# Fitting a nanobody to a MoaD/ThiS family protein

How does a binder get a grip on a surface made mostly of polar loops? The site considered here, on a MoaD/ThiS family protein from Chitinophagaceae, offers a few hydrophobic side chains among asparagines, threonines and acids, with a short stretch of helix alongside. Covering the hydrophobic groups releases ordered water, but any polar group covered with them loses its water too and needs a new partner.

The target sequence is: MPLTVSLFGQLSDITGSNIIEVENVIDTNSLINNIKERFPLIKDNKFAVAVDKKIIRENTLLTEQSLVALLPPFSGG

The starting binder, a nanobody (VHH) of 122 residues, is: QVQLVESGGGSVQAGGSLRLSCAASGSTSSIRLMGWYRQAPGKQRELVAAILTDGVTKYADFVKGRFTISRDNAKNTVYLQMNSLKPEDTAVYYCKAMSRVRPGSPSYTPYWGQGTQVTVSS

Co-folded model of the target and the binder:
């Protein structure tokens, strides 16, 4: 069952959508690597990861019910 | 391929305890996550607890400290200690494993056990 990932700012321009689905990942590290493989331009951008409305500082286990967001820096471009 | 065999299910009175075990066999070296889900009649399957190979855990909110997941990496076995059981915990409990598709891949293949029944009577 896929995970829904919300993308904000220029990240949504890179992916073409403010929401993408990611399957077959187990934690935030694997999710980010999956996204970087699908959308290589993500590598060129800084972002924070939020899980269940909390910005995380370390690798966090994900399940099908996890709410994930990638948040660019809000200082502008 | 990975095969998962659950054991330890059964019937117990409310307030009692059960310990579930899930042994993985086959191509187990690529397993990075194991966990437990449950499905009660008429409900969707839901997470109970999961554990990564490095020991990081996640529990569903309804667990509220009553269940503990643990892992024996040498035996490729995960355990769910279920204490203070309630009738609401009655369900089929499924073991899940996530195995890396290949070395270096960011993607995983899910494997499921056949399930073990847990019944908690008043």
């Amino acid at each position: 069952m896929p995970l829904t990932v919300s993308l904000f700012g220029q990240l949504s321009d890179i992916t073409g959508s403010n929401i993408i689905e990611v399957e077959n990942v187990i934690d935030t590290n694997s999710l980010i690597n999956n996204i970087k493989e699908r959308f290589p331009l993500i590598k060129d951008n800084k972002f924070a990861v939020a899980v269940d409305k909390k910005i995380i500082r370390e690798n966090t286990l994900l399940t099908e019910q996890s709410l994930v967001a990638l948040l660019p820096p809000f200082s502008g471009g | 391929q990975v095969q998962l065999v659950e054991s330890g299910g059964g019937s117990v009175q409310a307030g009692g305890s059960l310990r579930l075990s899930c042994a993985a066999s086959g191509s187990t070296s690529s397993i990075r996550l194991m966990g437990w889900y449950r499905q009660a009649p008429g409900k969707q399957r839901e997470l109970v607890a999961a554990i990564l190979t490095d020991g990081v855990t996640k529990y569903a909110d309804f667990v509220k400290g009553r269940f503990t997941i643990s892992r024996d990496n040498a035996k490729n076995t995960v355990y769910l200690q279920m204490n203070s059981l309630k009738p609401e915990d009655t369900a089929v409990y499924y073991c899940k494993a996530m195995s890396r598709v290949r070395p270096g891949s960011p993607s995983y293949t899910p494997y499921w056990g056949q399930g073990t029944q847990v019944t908690v009577s008043s």

Nothing here has been tested in an assay: the structures and all effects on binding are model predictions. Residues are numbered sequentially along each chain, without an antibody numbering scheme.

In the starting complex, the target's loop residues Ile26 and Leu61 form a hydrophobic patch, covered by the binder's Leu33 in CDR1, Ala50, Leu52 and Lys58 in CDR2, and Met98 and Tyr108 in CDR3. The binder's framework also takes part, with Tyr37 hydrogen-bonding to target Glu64 and Leu47 resting on target Thr63. Each mutant carries one replacement and is compared with the parent sequence, meaning the best design up to that point.

## CDR3 and CDR1, from the helix to the hydrophobic patch

What happens when the binder's CDR3 receives Pro106Met?

The mutant is a better predicted binder and becomes the parent sequence. Proline lies against the target's Asn33, Asn34 and Glu37, whereas methionine lies along Asn29, Ser30 and Asn33 of the helix. Binder Tyr108 adds a contact with target Val25, although binder Ser107 loses its hydrogen bond to target Asn34. A long, flexible side chain may follow the helix surface well enough to outweigh that loss.

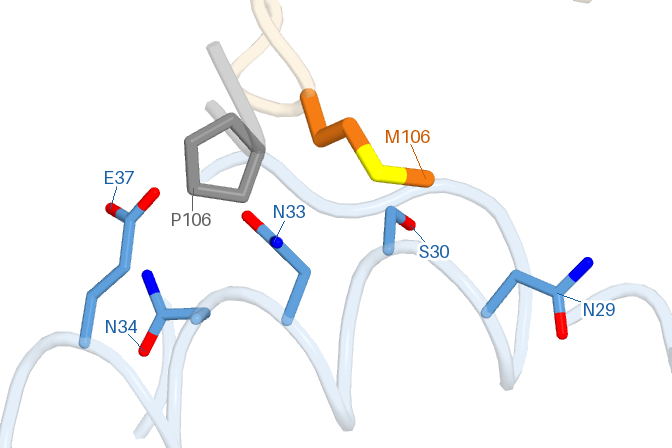
Pro106Met beside target Asn29, Ser30, Asn33, Asn34 and Glu37, with the old side chain in gray, the new one in orange and target residues in blue. Dashes in these pictures mark polar contacts in a single prediction; the description keeps to bonds found in a majority of the models.

How does Tyr108Lys, further along CDR3, compare?

It is a large predicted loss, and the parent sequence stays. Tyrosine rests on the target's Asn24, Val25 and Ile26, and its backbone hydrogen-bonds to that of Asn24. With lysine, no reliable binding arrangement emerges. Lysine could in principle make the same backbone bond, so the likely trouble is the exchange of a broad ring for a thin, charged chain beside hydrophobic residues.

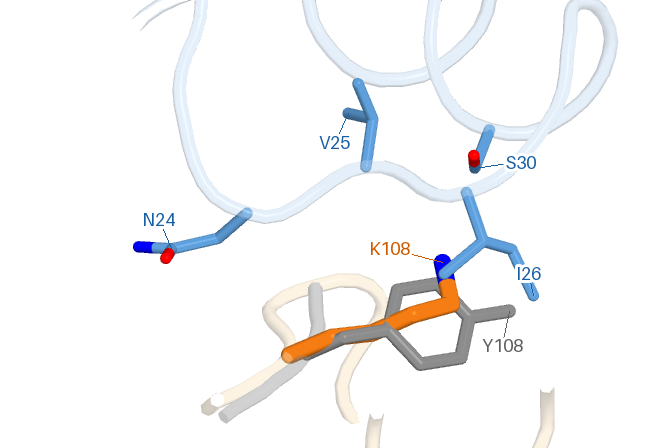
Tyr108Lys, with the mutant laid onto the earlier design's pose, near target Asn24, Val25, Ile26 and Ser30.

What does Leu33Met do in the binder's CDR1?

This replacement is expected to enhance affinity and is carried forward. Both side chains touch the target's Ile26 and Leu61, and the only new contact lies elsewhere, between binder Leu52 and target Asp27. The contacts therefore explain little, but unbranched methionine may settle into the available space more easily than forked leucine.

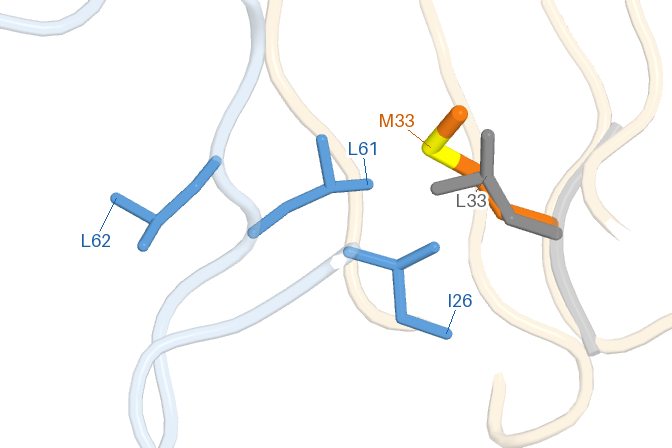
Leu33Met with target Ile26, Leu61 and Leu62.

What follows from putting a ring at the same position, with Met33Tyr?

The mutant underperforms in silico, so methionine remains. Tyrosine still reaches the target's Ile26 and Leu61, and binder Tyr37 even adds packing against target Glu64. No lost contact accounts for the result. One plausible reading is that a rigid, bulky ring fits less comfortably here than a slender chain.

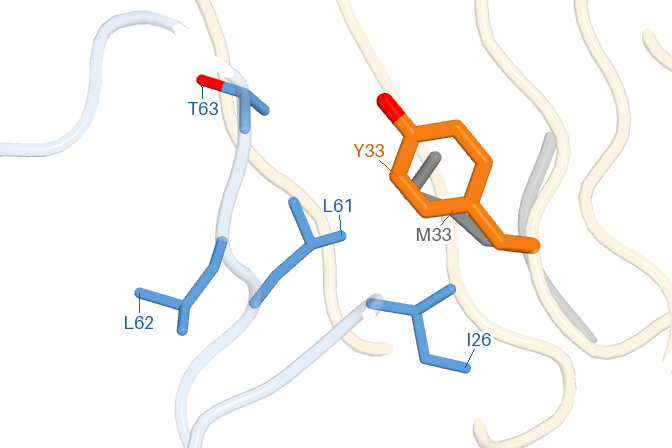
Met33Tyr with target Ile26, Leu61, Leu62 and Thr63.

Back in CDR3, what is the effect of Tyr108Phe?

Predicted binding is essentially unchanged, and the parent sequence keeps tyrosine. Phenylalanine preserves the backbone hydrogen bond to target Asn24 and the contacts with Asn24, Val25 and Ile26, while binder Tyr37 picks up packing on target Glu64. Taken with the lysine mutant, this suggests that the ring matters and its hydroxyl is dispensable.

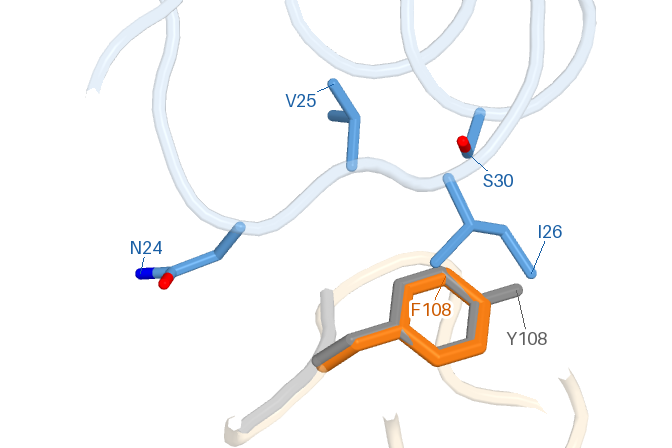
Tyr108Phe with target Asn24, Val25, Ile26 and Ser30.

## The hydrophobic patch and the loops around it

How does the binder respond to an isomer in CDR2, Leu52Ile?

The replacement is computed to be unfavorable and is dropped. Leucine spans the target's Ile26, Asp27 and Leu61, but isoleucine keeps only Leu61. The two side chains are equal in size and similarly hydrophobic, which points to shape: moving the branch nearer the backbone seems to leave the Ile26 side of the patch out of reach.

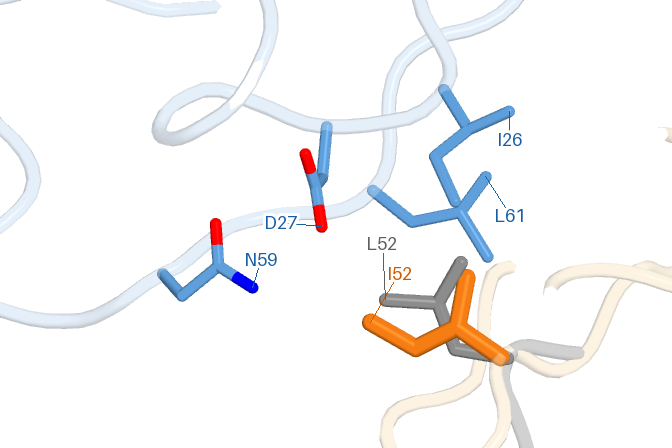
Leu52Ile with target Ile26, Asp27, Asn59 and Leu61.

What about Met106Leu in CDR3?

This mutant is a poorer predicted binder, and methionine stays. Leucine retains the target's Ser30 and Asn33 but gives up Asn29. The wider interface shifts too. Binder Met33, Leu52 and Tyr108 lose touch with target Leu61, Asp27 and Asn24, respectively, while binder Tyr37 and Tyr108 gain packing on target Glu64 and Ser30. Since proline also misses Asn29, methionine's reach along the helix may be what sets it apart.

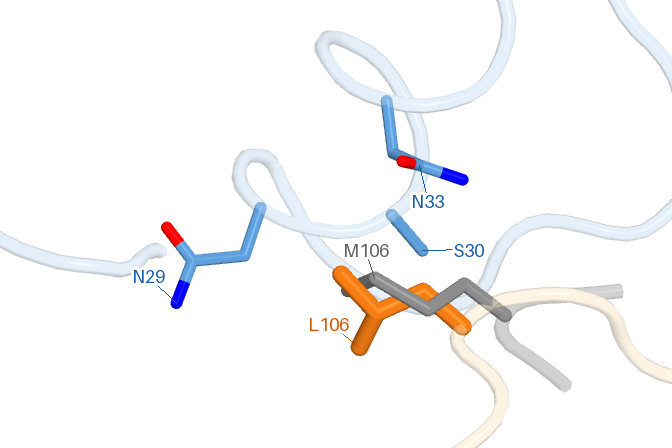
Met106Leu with target Asn29, Ser30 and Asn33.

How does Ser107Leu fare at the next CDR3 position?

It gives a predicted loss and is not kept. In the parent sequence, serine only grazes the target's Asn24, and leucine finds no lasting contact at all. The larger side chain thus adds hydrophobic surface without covering any of the target. It may also disturb the loop between binder Met106 and Tyr108, though the contacts do not show this.

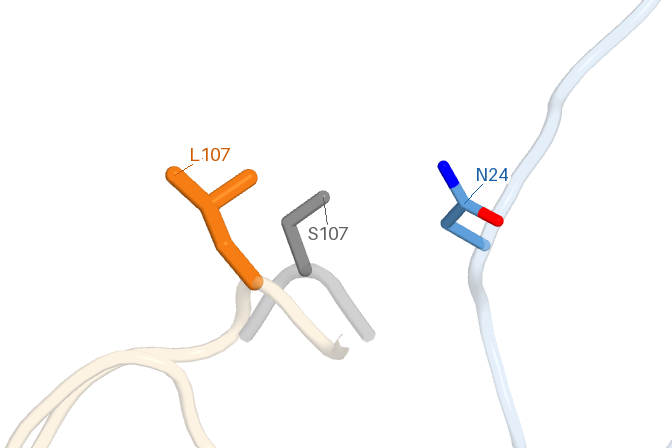
Ser107Leu near target Asn24.

What comes of Pro110Leu, toward the end of CDR3?

The replacement is expected to reduce affinity sharply, so proline is retained. Proline makes only a glancing contact with target Asn24, yet the leucine mutant has no dependable docked structure. So faint a contact can hardly explain the effect. Proline restricts the backbone, and it may help hold this part of CDR3 in a shape that presents binder Tyr108 to the target.

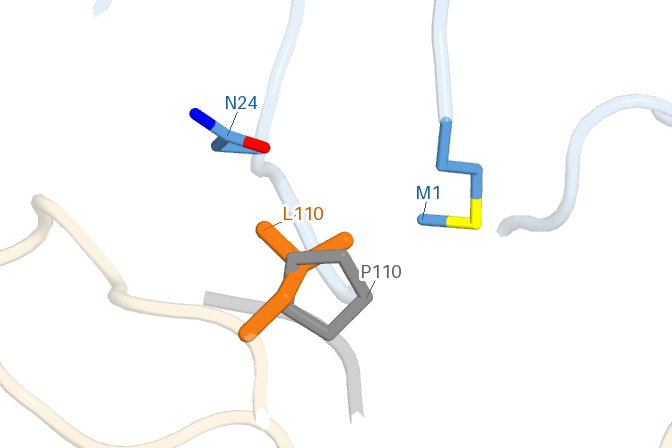
Pro110Leu near target Met1 and Asn24.

What does the model make of Ala50His in CDR2?

The mutant underperforms by a wide margin in silico and is set aside. Alanine's methyl group sits directly against target Leu61, and with histidine the complex can no longer be modelled with confidence. The probable cause is crowding: where a methyl group already meets the target, a polar ring has little room.

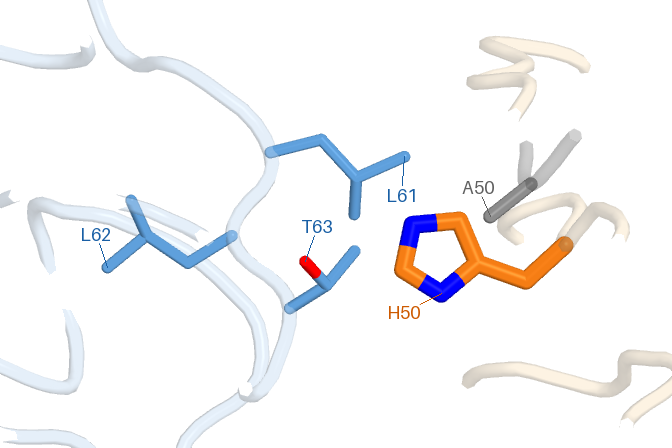
Ala50His with target Leu61, Leu62 and Thr63.

And Arg32Ile, in CDR1?

This replacement is computed to be strongly unfavorable, and arginine stays. Arginine just brushes the target's Ile26, while the isoleucine mutant settles on no convincing pose. The contacts leave this unexplained. A hydrophobic side chain that branches next to the backbone may suit the loop poorly, perhaps displacing the neighboring binder Met33.

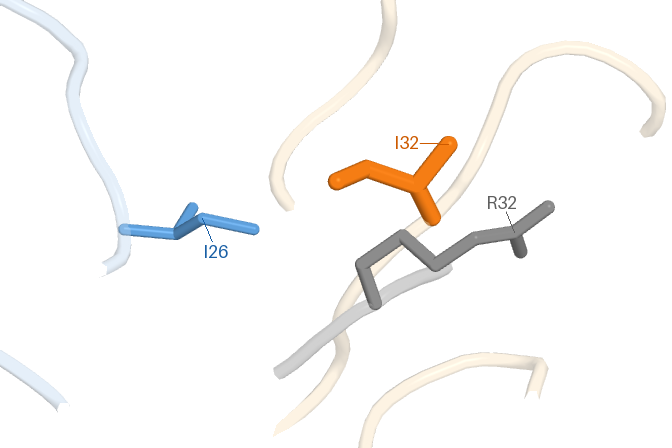
Arg32Ile near target Ile26.

## The rim near target Asn59 and the outlying positions

What changes with Val56Gln in the binder's CDR2?

The mutant outperforms the parent sequence in silico and takes its place. Valine lies at the very edge of contact with target Asn59 and Leu61. Glutamine hydrogen-bonds to the backbone of both and lies against Thr60 and Leu61. Loops often leave backbone groups available, and an amide on a long arm appears well suited to reach them.

Elsewhere, binder Tyr37, Leu47 and Tyr108 gain packing on target Glu64, Gln65 and Ser30, respectively. Binder Leu52 lets go of target Asp27, and Tyr108 of target Val25.

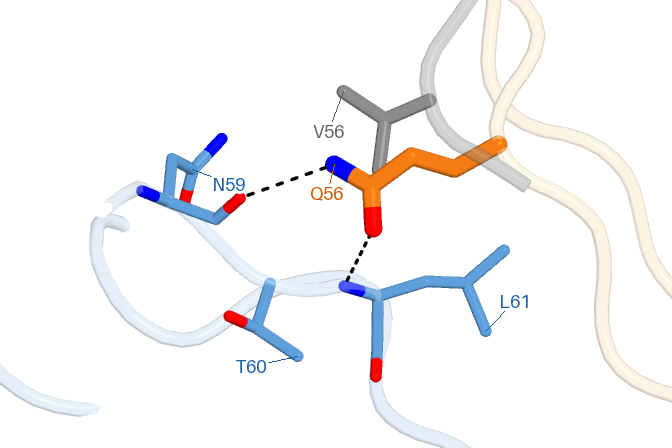
Val56Gln with target Asn59, Thr60 and Leu61.

How does a different polar residue compare, in Gln56Thr?

Threonine is expected to reduce affinity, so glutamine is kept. The hydrogen bonds to the backbone of target Asn59 and Leu61 disappear, as does the packing on Thr60, leaving a faint touch on Leu61. Binder Leu47 also loses target Gln65. Threonine is shaped much like valine, which suggests that polarity helps here only if the side chain is long enough to deliver it.

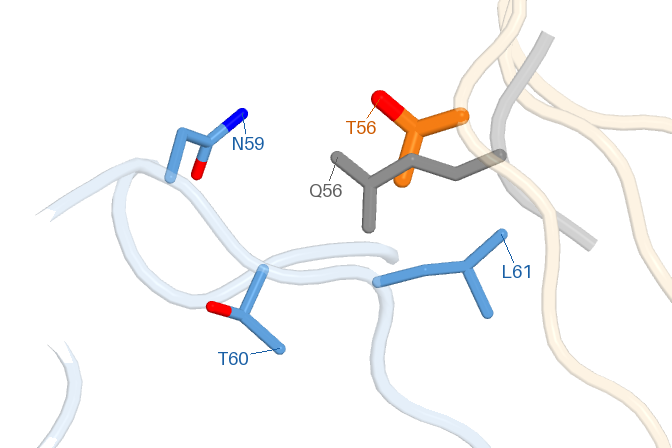
Gln56Thr with target Asn59, Thr60 and Leu61.

What is the result of Asp54Ser, also in CDR2?

It is computed to be about neutral and is not adopted. Neither side chain holds a contact with the target, and although binder Tyr108 regains target Val25, that brings no evident benefit. The negative charge at this position seems to matter little.

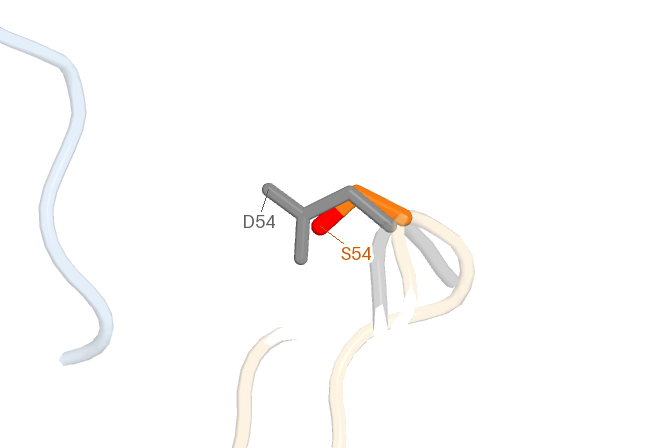
Asp54Ser, with no target residue close enough to be drawn.

How does Val101Ile affect CDR3?

The mutant performs on a par with the parent sequence in silico, and valine remains. Neither valine nor isoleucine engages the target in a sustained way, so the extra carbon presumably has nothing there to bury itself against.

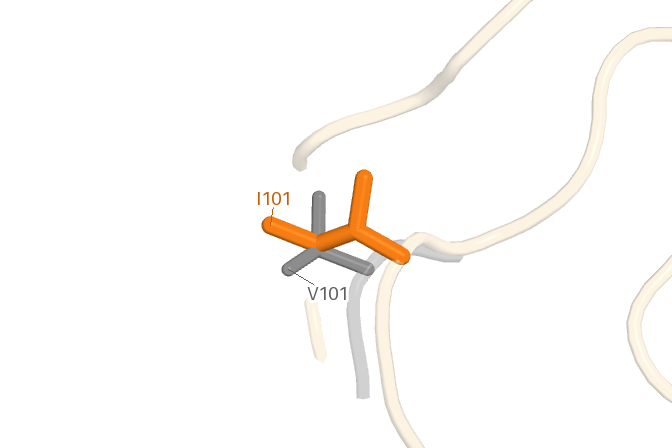
Val101Ile, with no target residue near enough to appear.

## CDR1 and CDR2 around target Ile26 and Leu61

What happens with Arg32Gln in CDR1?

There is no clear predicted gain or loss, and the parent sequence keeps arginine. Glutamine skims target Ile26 just as arginine does, so the positive charge appears unnecessary. Both are flexible, polar and unbranched near the backbone, and isoleucine's lack of these traits may explain its very different result.

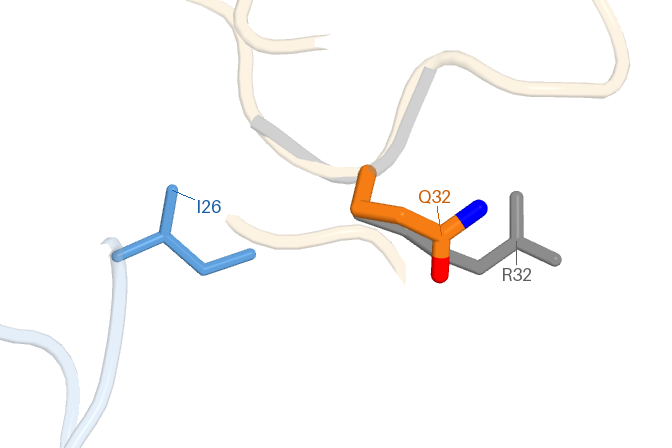
Arg32Gln near target Ile26.

What does an aromatic ring do in CDR2, with Leu52Phe?

The mutant is a much poorer predicted binder and is discarded. Leucine bridges the target's Ile26 and Leu61, whereas phenylalanine yields no trustworthy placement on the target. Together with the isoleucine result, this implies a closely fitted space, in which a ring is probably too bulky and an earlier branch is the wrong shape.

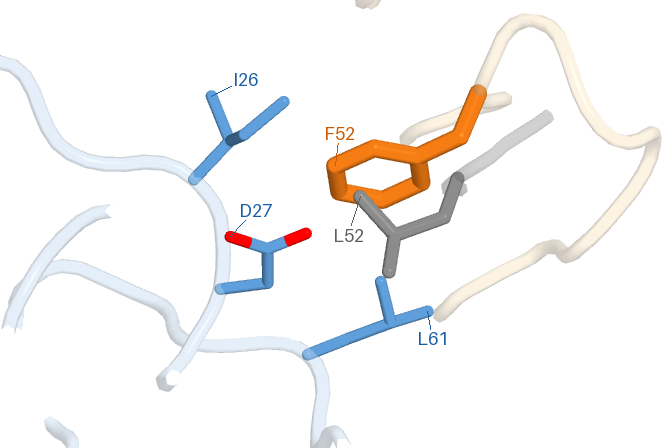
Leu52Phe with target Ile26, Asp27 and Leu61.

How does Met33Gln play out in CDR1?

It is a predicted gain, and the mutant becomes the parent sequence. By this stage, methionine rests only on target Ile26. Glutamine keeps that contact and adds hydrogen bonds to the backbone of target Ile26 and Leu62. Across leucine, methionine, tyrosine and glutamine, this position seems to prefer a slender, flexible chain, especially one whose tip can satisfy the backbone groups beside the hydrophobic patch.

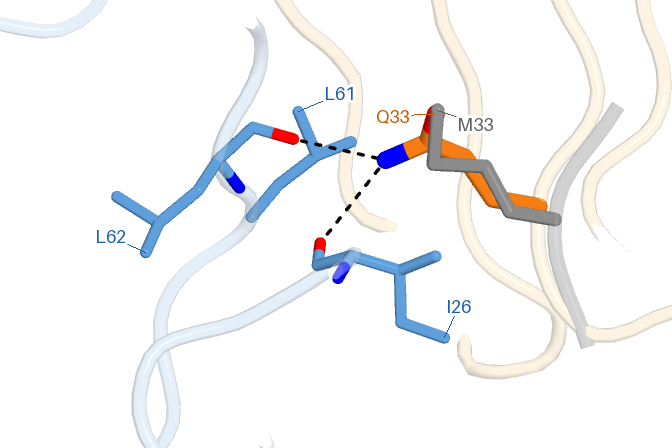
Met33Gln with target Ile26, Leu61 and Leu62.

What is the effect of Thr57Val in CDR2?

Expected affinity stays about the same, and threonine is retained. The two similarly shaped side chains make only marginal contact with target Leu61. Exchanging a hydroxyl for a methyl group probably matters little with so little of the target involved.

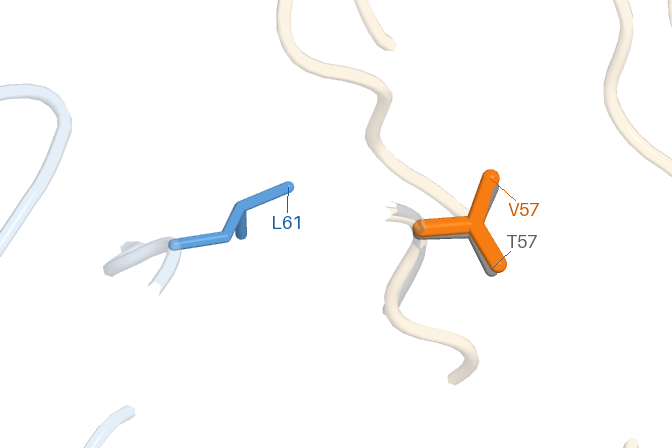
Thr57Val near target Leu61.

## The assembled interface

The best design overall is Leu33Gln/Val56Gln/Pro106Met, with position 33 reached by way of methionine. It is a far better predicted binder than the starting nanobody, and its interface is modelled with confidence.

Its sequence is: QVQLVESGGGSVQAGGSLRLSCAASGSTSSIRQMGWYRQAPGKQRELVAAILTDGQTKYADFVKGRFTISRDNAKNTVYLQMNSLKPEDTAVYYCKAMSRVRPGSMSYTPYWGQGTQVTVSS

This complex also has salt bridges from binder Lys58 to target Asp52 and from binder Lys96 to target Glu64. Neither can be assigned to a particular replacement.

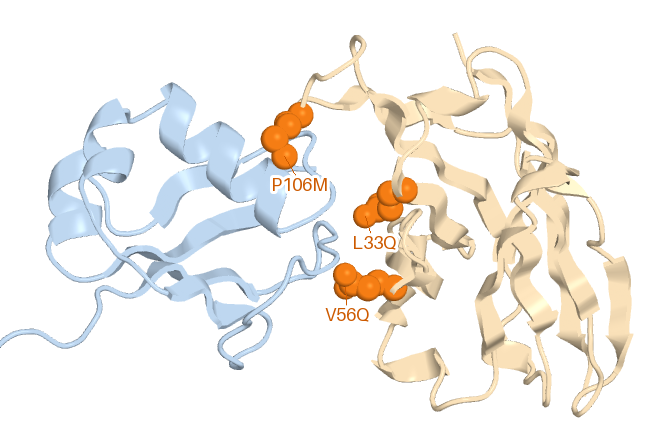
The final complex, with the target in pale blue, the binder in pale orange and the side chains that differ from the start as orange spheres.

## What this target wants from a binder

The predictions favor a closely fitted cover over target Ile26 and Leu61, with a small alanine at binder position 50 and leucine at 52. Around that cover they favor glutamines at 33 and 56, long enough to hydrogen-bond to the backbone of the target's loops. In CDR3 they favor methionine at 106 along the helix, an aromatic ring at 108 beside target Asn24 and Ile26, and proline at 110. Binder Tyr37, Leu47, Lys58, Lys96 and Met98 complete the modelled interface, but no mutant tests their importance.

The predictions weigh against rings at binder positions 33, 50 and 52, isoleucine at 32 or 52, short side chains at 56, lysine at 108, and leucine at 106, 107 or 110. The modest replacements tried at 54, 57 and 101 make little difference, as does glutamine at 32. Overall, the computed preference is for hydrophobic side chains of the right shape on the patch, flanked by amides that reach the target's backbone.